Student: The target is the LPS-assembly lipoprotein from the endosymbiont of Bathymodiolus septemdierum str. Myojin knoll, possibly just one domain of it.
Target sequence: MSITGNSNGAFATEFKKHLSAKAERTLTVKIGDEVQKQQAIAYTKGVASSYTLILSVPVEISRGKKILLSKKLTASTTVSDITTSQADRLRIGDSYVQLRKALVVKLLRRLNALK
Starting binder sequence: ENFNFNNSKSDEEIKKYLRKQLKGKNAKEVLETINFILDQFSGDFSLEKEIFVLEYFLRFVRKDPKLKKSRKKLEREIRSAIKFTEKLIRELEQ

The two are predicted to dock like this:
Amino acid sequence: MSITGNSNGAFATEFKKHLSAKAERTLTVKIGDEVQKQQAIAYTKGVASSYTLILSVPVEISRGKKILLSKKLTASTTVSDITTSQADRLRIGDSYVQLRKALVVKLLRRLNALK
Amino acid sequence: ENFNFNNSKSDEEIKKYLRKQLKGKNAKEVLETINFILDQFSGDFSLEKEIFVLEYFLRFVRKDPKLKKSRKKLEREIRSAIKFTEKLIRELEQ
Repeated sequence: MSITGNSNGAFATEFKKHLSAKAERTLTVKIGDEVQKQQAIAYTKGVASSYTLILSVPVEISRGKKILLSKKLTASTTVSDITTSQADRLRIGDSYVQLRKALVVKLLRRLNALK
Repeated sequence: ENFNFNNSKSDEEIKKYLRKQLKGKNAKEVLETINFILDQFSGDFSLEKEIFVLEYFLRFVRKDPKLKKSRKKLEREIRSAIKFTEKLIRELEQ
């Protein structure tokens, strides 16, 4: 299996943890750049306090010149009681780590279906 | 047809949604629906619950008379997804 595009970023690094030496050699996975969005969904005293956190990664799976899948993988979660504290910045970072793992599962499932 | 697949959803809520989404569909539409639903799993929906959903798909495909011609192919694909998900559970427990 060949990995192209953003092949050394956080998403690709997480994805590579699941690849074995027997990974399908005829497939190419092109990994786009992560897009992280935070959308306020609740306010406390006029200050945003709950957010939807969204992670998106464009991916393309091909075999030779044939594109088998081209899709923006997306997952989201909600975080509540967010302030500007360092502890809450760490909570947001950890949420993106979990969202990234969820997107990798989606990619691996699609690759498994394409054998 | 938006449904939030998260760990707060009960098994019965999930089954009701899946039944509604699959009712009356031909083999191509069933496969498209399965892939759409798998894409909707949230970051906090457990892999065990994903297996629960896949097992529902397997039972549905086995029983629906409209799918008889495609049944063997659909079962094979769904079983492959279940086995793959079980492998992921073992790897993450390590």
Every structure and binding outcome here is computed, not measured, and may be mistaken. First swap: N35K, in the binder's helix 2. Does it make the binder bind the target better?

Tutor: No, it is predicted to bind worse, so the starting design remains the running best. There, binder N35 makes only light contact with target R110. The model gives no dependable placement for K35, so its new contacts are unknown. A likely reason is charge: lysine is positive, and so is the arginine it would sit near.

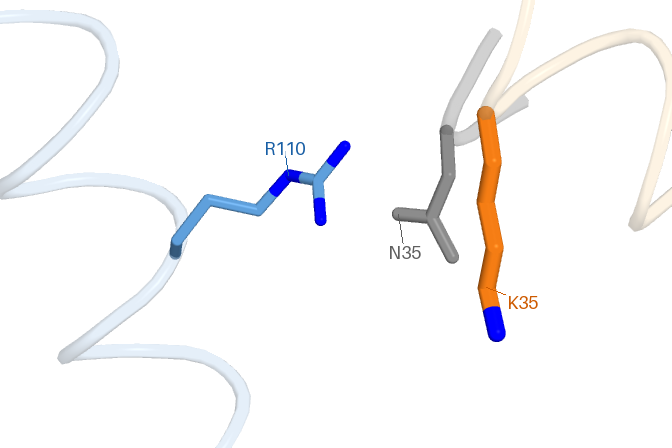
Close-up of N35K with target residue R110; the old side chain is gray, the new one orange and the target blue. In every panel, a dashed line is a polar contact in that particular model; a bond that most other predictions lack is treated as absent in the text.

Student: Next, four swaps on the running best: D39G in helix 2, E50A in helix 3, and R76K and A81E in helix 4. Any binding penalty?

Tutor: Yes, a large one is predicted, and the running best stands. Binder D39 packs on target K71, forms salt bridges with K71 and R110, and makes a hydrogen bond to K106 through its backbone. Binder E50 has a salt bridge with target R109. R76 and A81 have no steady target contact. The variant's pose can't be trusted, but glycine and alanine carry no charge, so the loss of both acids probably hurts. The four swaps come together, so no single one can be blamed.

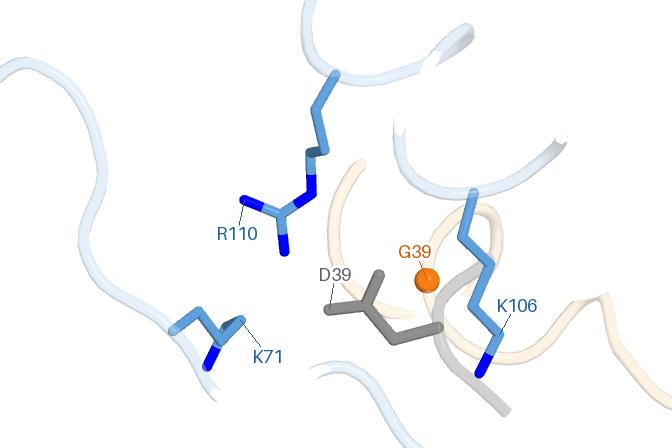
Close-up of D39G with target residues K71, K106 and R110.

Student: Now N35A and D39K in helix 2, with L88Y and L92K in helix 4. Does this make the binder stickier to the target?

Tutor: No, much less sticky, by prediction; nothing is carried forward. D39 is the acid that pairs with target K71 and R110, and L88 packs on target V105. N35 contributes little, and L92 has no steady contact yet. No reliable pose exists for the variant. D39K reverses a charge in front of two positive residues, which is a plausible part of the trouble, though the other swaps may share in it.

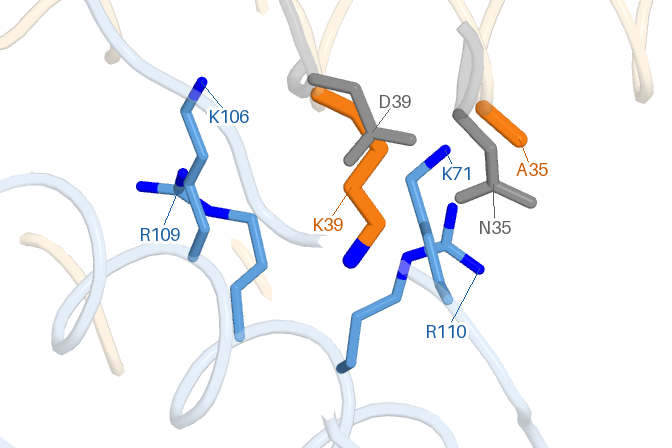
Close-up of D39K and N35A, laid onto the earlier design's pose, with target residues K71, K106, R109 and R110.

Student: A single swap: E50D, in helix 3. Determine whether binding rises.

Tutor: No, it is predicted to fall, and E50 stays. The glutamate holds a salt bridge with target R109. Aspartate has the same charge on a shorter side chain, so reach may be the problem. That is only an inference, because the model doesn't settle on a pose for D50.

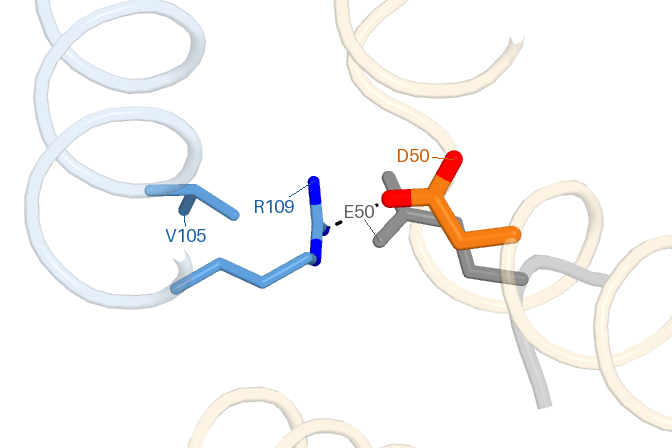
Close-up of E50D with target residues V105 and R109.

Student: What about G43M, in the loop after helix 2, together with L88T in helix 4? Does the pair improve binding?

Tutor: No, the prediction is weaker binding, and the running best is unchanged. Binder G43 lightly touches target S76, L99 and A102, while L88 packs on target V105. How M43 and T88 would sit is unclear. Threonine is smaller and more polar than leucine, so it may cover V105 less well, but the pair can't be separated.

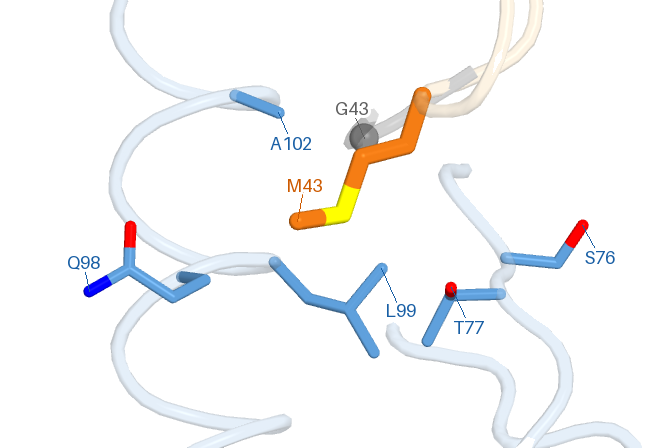
Close-up of G43M with target residues S76, T77, Q98, L99 and A102.

Student: Then N35E in helix 2, G43E in the loop, and F84M and L88D in helix 4. Any binding penalty from those?

Tutor: Yes, a heavy one is expected, so all four are dropped. N35 and G43 make only light contacts, but binder F84 packs on target L108, R109 and N112, and L88 packs on V105. The variant has no pose worth reading. L88D would put a charge against a greasy valine, a likely handicap, though the group doesn't isolate it.

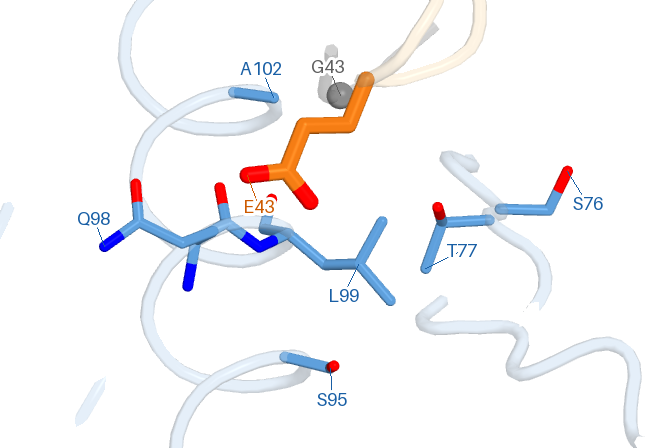
Close-up of G43E with target residues S76, T77, S95, Q98, L99 and A102.

Student: Try E50P in helix 3 with S80I, F84K and E91H in helix 4. Is this design stickier?

Tutor: No, far less sticky, as predicted, and the running best holds. Four contacts are disturbed at once: the salt bridge from E50 to target R109, a hydrogen bond from S80 to N112, the packing of F84 on L108, R109 and N112, and a light touch from E91 to H18. The modelled pose is too uncertain to show what replaces them. F84K sets a positive charge near R109, which probably doesn't help.

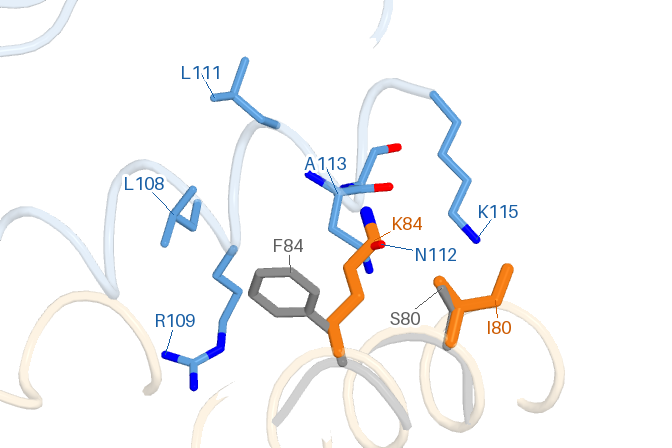
Close-up of F84K and S80I, laid onto the earlier design's pose, with target residues L108, R109, L111, N112, A113 and K115.

Student: Next come D39E in helix 2, G43A in the loop, E50R in helix 3 and S80D in helix 4. Determine whether binding rises.

Tutor: No, it drops sharply in the prediction, and none of the four is kept. D39E preserves the negative charge facing target K71 and R110 but lengthens the side chain. E50R is a harsher change, bringing a positive charge to target R109 where a salt bridge used to be. That clash of charge is a reasonable suspect. With S80's hydrogen bond to N112 and G43's light contacts also altered, and no firm pose, it stays a suspect.

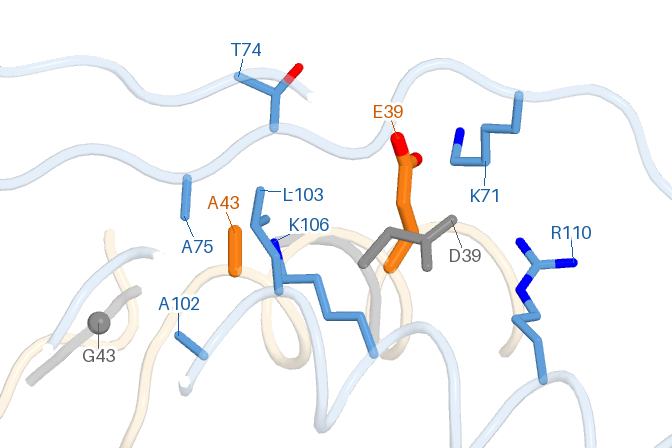
Close-up of D39E and G43A, laid onto the earlier design's pose, with target residues K71, T74, A75, A102, L103, K106 and R110.

Student: F41Y in the loop, L47F in helix 3, and S70D and A81E in helix 4: does the binder bind better with these?

Tutor: No, it is predicted to bind worse, so the running best is still the starting design. Binder F41 reaches target K106 through a backbone hydrogen bond, and L47 lightly touches V105. S70 and A81 have no steady target contact. The new side chains can't be placed with confidence, and the contacts don't say which swap matters.

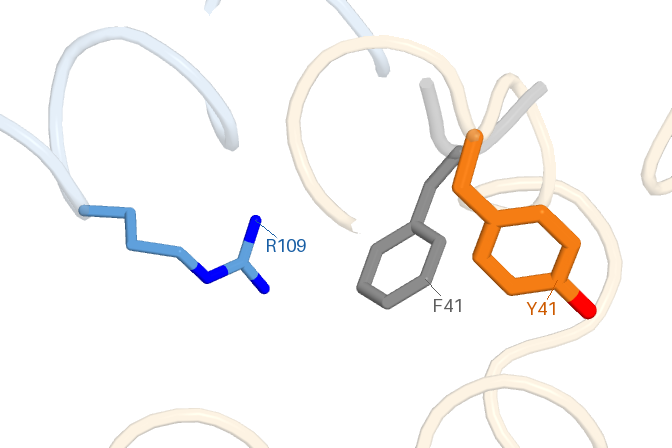
Close-up of F41Y with target residue R109.

Student: One swap in helix 4: L92F. Any binding penalty?

Tutor: None; the prediction is a bonus, and L92F becomes the new running best. L92 had no steady target contact, whereas F92 packs on target H18 and V105. Nearby, binder L47 now packs on V105 and E91 hydrogen-bonds to H18. The larger, aromatic side chain probably fills space that leucine left open.

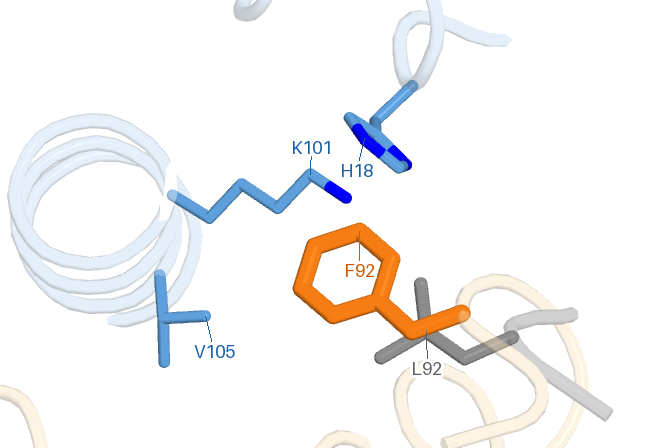
Close-up of L92F with target residues H18, K101 and V105.

Student: On that design, K9S in a loop, plus A81Q, F84L and E91S in helix 4. Does this make it stickier?

Tutor: Yes, much stickier, according to the prediction, and all four swaps are carried forward. Q81 gains packing on target R109 and N112 and hydrogen bonds to R109, including its backbone. L84 keeps the contacts F84 had, with L108, R109 and N112. S91 only brushes H18, so E91's hydrogen bond is gone. Meanwhile L88 adds packing on H18 and L108, and S80 adds a backbone hydrogen bond to N112. S9 touches nothing steadily. The wider contact in helix 4 may explain the gain, but the credit belongs to the group.

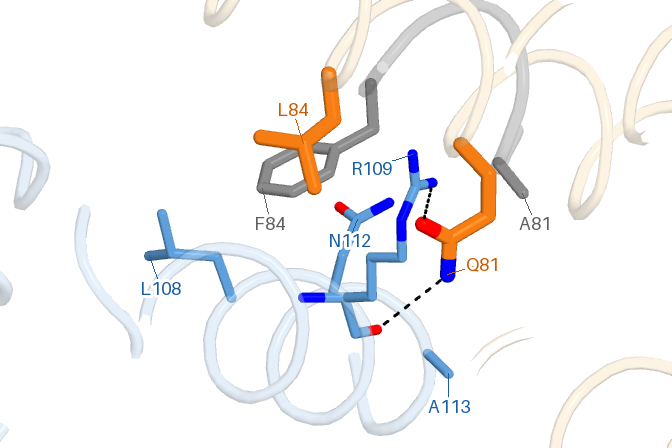
Close-up of F84L and A81Q with target residues L108, R109, N112 and A113.

Student: Now K16R in helix 1, with Q81A, L84F and F92L in helix 4. Determine whether binding rises.

Tutor: No, it is predicted to fall a long way, and the running best keeps Q81, L84 and F92. K16 has no steady target contact, but the other three all pack on the target, F92 against H18, K101 and V105. The variant's pose is unreliable. Losing the aromatic ring at 92 is a likely contributor, since L92F helped by itself earlier. The remaining swaps aren't cleared, though.

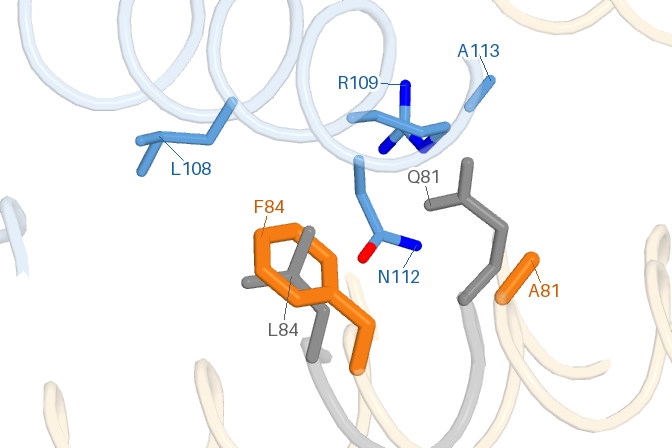
Close-up of L84F and Q81A with target residues L108, R109, N112 and A113.

Student: How about E50I in helix 3 and E77F in helix 4? Does binding improve?

Tutor: No, the model predicts far worse binding, and both glutamates stay. This time the pose is readable. I50 has no steady target contact, so the salt bridge to R109 disappears. F77 does pack on target A113, and S91 picks up a hydrogen bond to H18, yet the total still drops. An uncharged isoleucine can't replace the salt bridge, which probably matters here, although E77F may also play a part.

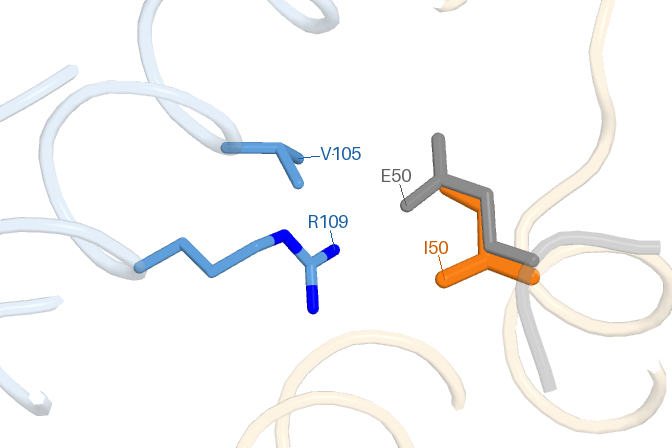
Close-up of E50I with target residues V105 and R109.

Student: S8E in a loop and Q81A in helix 4. Any binding penalty from this pair?

Tutor: None; it is a predicted bonus, and this design becomes the running best. That is surprising from the contacts alone. A81 barely reaches N112, so Q81's hydrogen bonds and packing are lost, and E8 has no steady target contact. Packing of L38 on R109 and the backbone hydrogen bond from S80 to N112 go too. The one gain is a hydrogen bond from D44's side chain to the backbone of target T78. The contacts don't really account for the improvement.

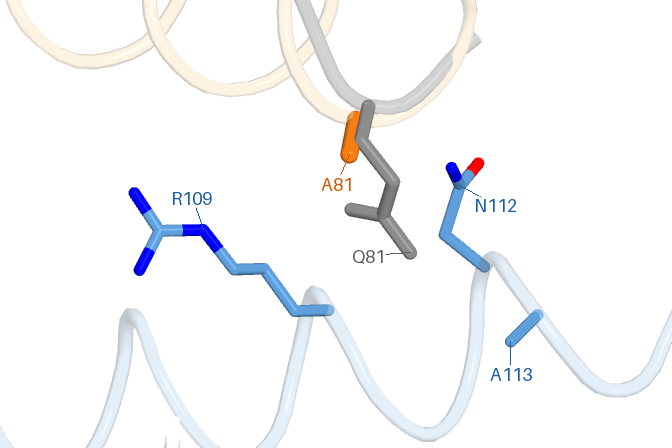
Close-up of Q81A with target residues R109, N112 and A113.

Student: F41Y again, but alone on this running best. Is the binder stickier?

Tutor: No, much less sticky in the prediction, so F41 remains. Y41 keeps the backbone hydrogen bond to target K106, so that isn't what fails. Instead, packing disappears around it: N35 on R110, D39 on K71 and D44 on T77. L38 regains packing on R109, apparently too little to compensate. Tyrosine's added polar group may suit this spot poorly.

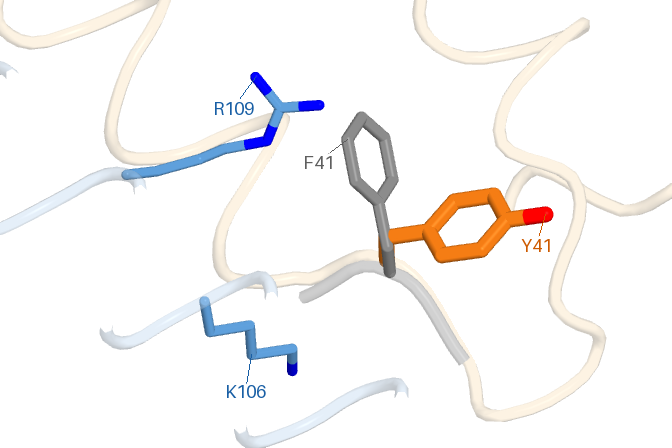
Close-up of F41Y with target residues K106 and R109.

Student: A81V in helix 4, by itself. Determine whether binding rises.

Tutor: No, it stays flat by prediction, and the running best keeps A81. The alanine barely touches target N112, while the bulkier valine packs on R109. That extra contact brings no visible benefit, so this position seems tolerant of a modest change in size.

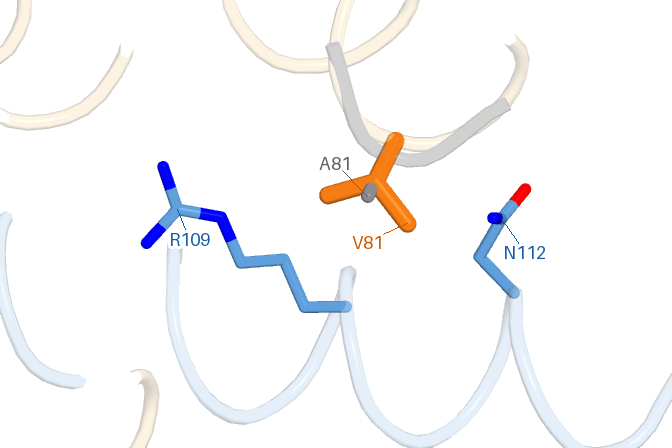
Close-up of A81V with target residues R109 and N112.

Student: Four together: F41L and G43D in the loop, L47F in helix 3, F92Y in helix 4. Does the binder bind better?

Tutor: No, it is predicted to bind far worse, and the running best is unchanged. Some contacts look attractive: D43 forms a salt bridge with target K106, F47 still packs on V105, and Y92 keeps F92's packing while adding a hydrogen bond to H18. But the pose shifts. L41 loses the backbone hydrogen bond to K106, the backbone pairing of G43 with S76 goes, and D39 loses both its packing on K71 and its salt bridge there. D44 also loses its hydrogen bond to T77. The new contacts apparently don't repay those losses, and the swaps can't be judged singly.

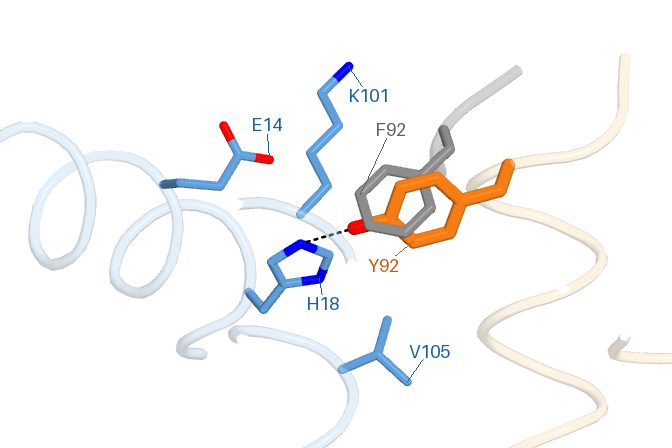
Close-up of F92Y with target residues E14, H18, K101 and V105.

Student: F92L, alone in helix 4. Any binding penalty?

Tutor: Yes, a large one is predicted, and F92 stays. Phenylalanine packs on target H18, K101 and V105; leucine keeps only K101. The smaller, non-aromatic side chain probably covers too little of this patch. Here the effect belongs to position 92 alone.

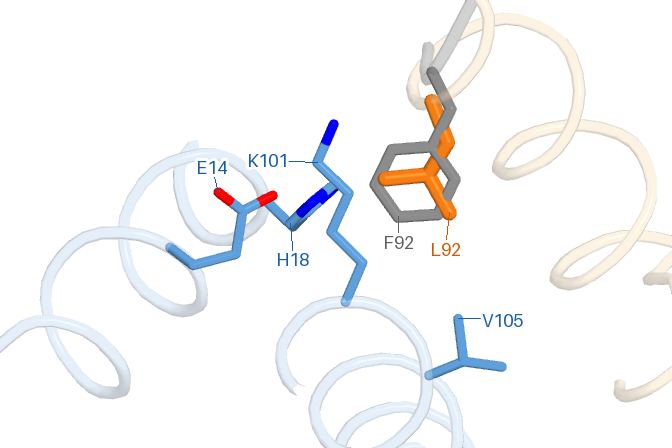
Close-up of F92L with target residues E14, H18, K101 and V105.

Student: D44N in the loop and F92D in helix 4. Does this pair make the binder stickier?

Tutor: No, far less sticky, by prediction, and neither is kept. N44 still packs on and hydrogen-bonds to target T77 but loses the hydrogen bond to the backbone of T78. D92 trades its packing on H18, K101 and V105 for a salt bridge with K101. One charge pair probably doesn't make up for the lost greasy contact, though D44N may add to the drop.

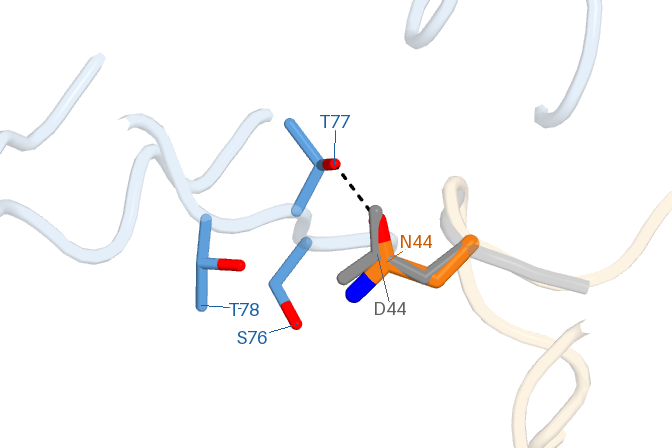
Close-up of D44N with target residues S76, T77 and T78.

Student: So which design ends up on top?

Tutor: The one made by S8E with Q81A. Compared with the start it carries S8E, K9S, F84L, E91S and L92F, with alanine back at 81, and it is predicted to bind far better.
Final binder sequence: ENFNFNNESSDEEIKKYLRKQLKGKNAKEVLETINFILDQFSGDFSLEKEIFVLEYFLRFVRKDPKLKKSRKKLEREIRSAIKLTEKLIRSFEQ

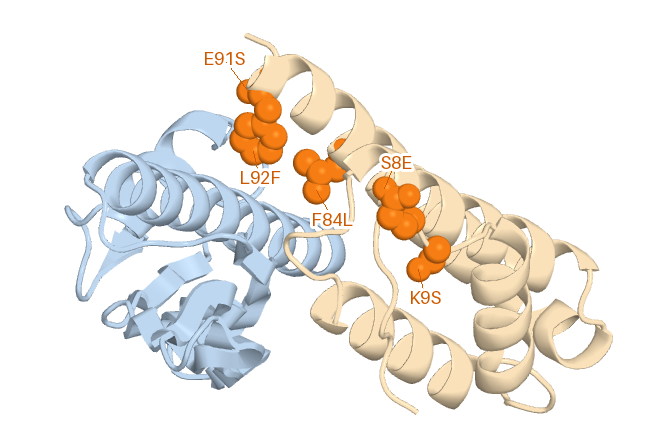
The whole final complex, target pale blue and binder pale orange, with side chains that differ from the start shown as orange spheres.

Student: What does this target want from a binder?

Tutor: The predictions favor a greasy helix 4 flanked by well-placed acids. Position 92 is the clearest case: phenylalanine packs on target H18, K101 and V105, and going back to leucine alone costs a lot. Leucines at 84 and 88 extend that packing to L108, though they were only ever changed in groups.

The target's side of the interface is rich in positive charge, so acids suit it at certain positions. E50 faces R109, and even the shorter aspartate is predicted to weaken binding. D39 faces K71 and R110; every design that changed it fell, always with other swaps present. Adding positive charge looks unwise: N35K alone is predicted to hurt, and the groups with lysine or arginine at 39, 50, 84 or 92 did badly.

The loop needs care too. F41 should stay phenylalanine, since tyrosine alone brings a large predicted loss. G43 pairs with S76 through its backbone, and D44 holds T77 and T78; changes at either appeared only in losing groups, so keeping both is the cautious choice.

Position 81 is more forgiving, with alanine and valine predicted about equal. It also carries a warning: new contacts don't guarantee better binding, and an acid isn't welcome everywhere, as F92D's group suggests. The predictions favor protecting the packing at 92, the acids at 39 and 50, and the loop before adding anything new.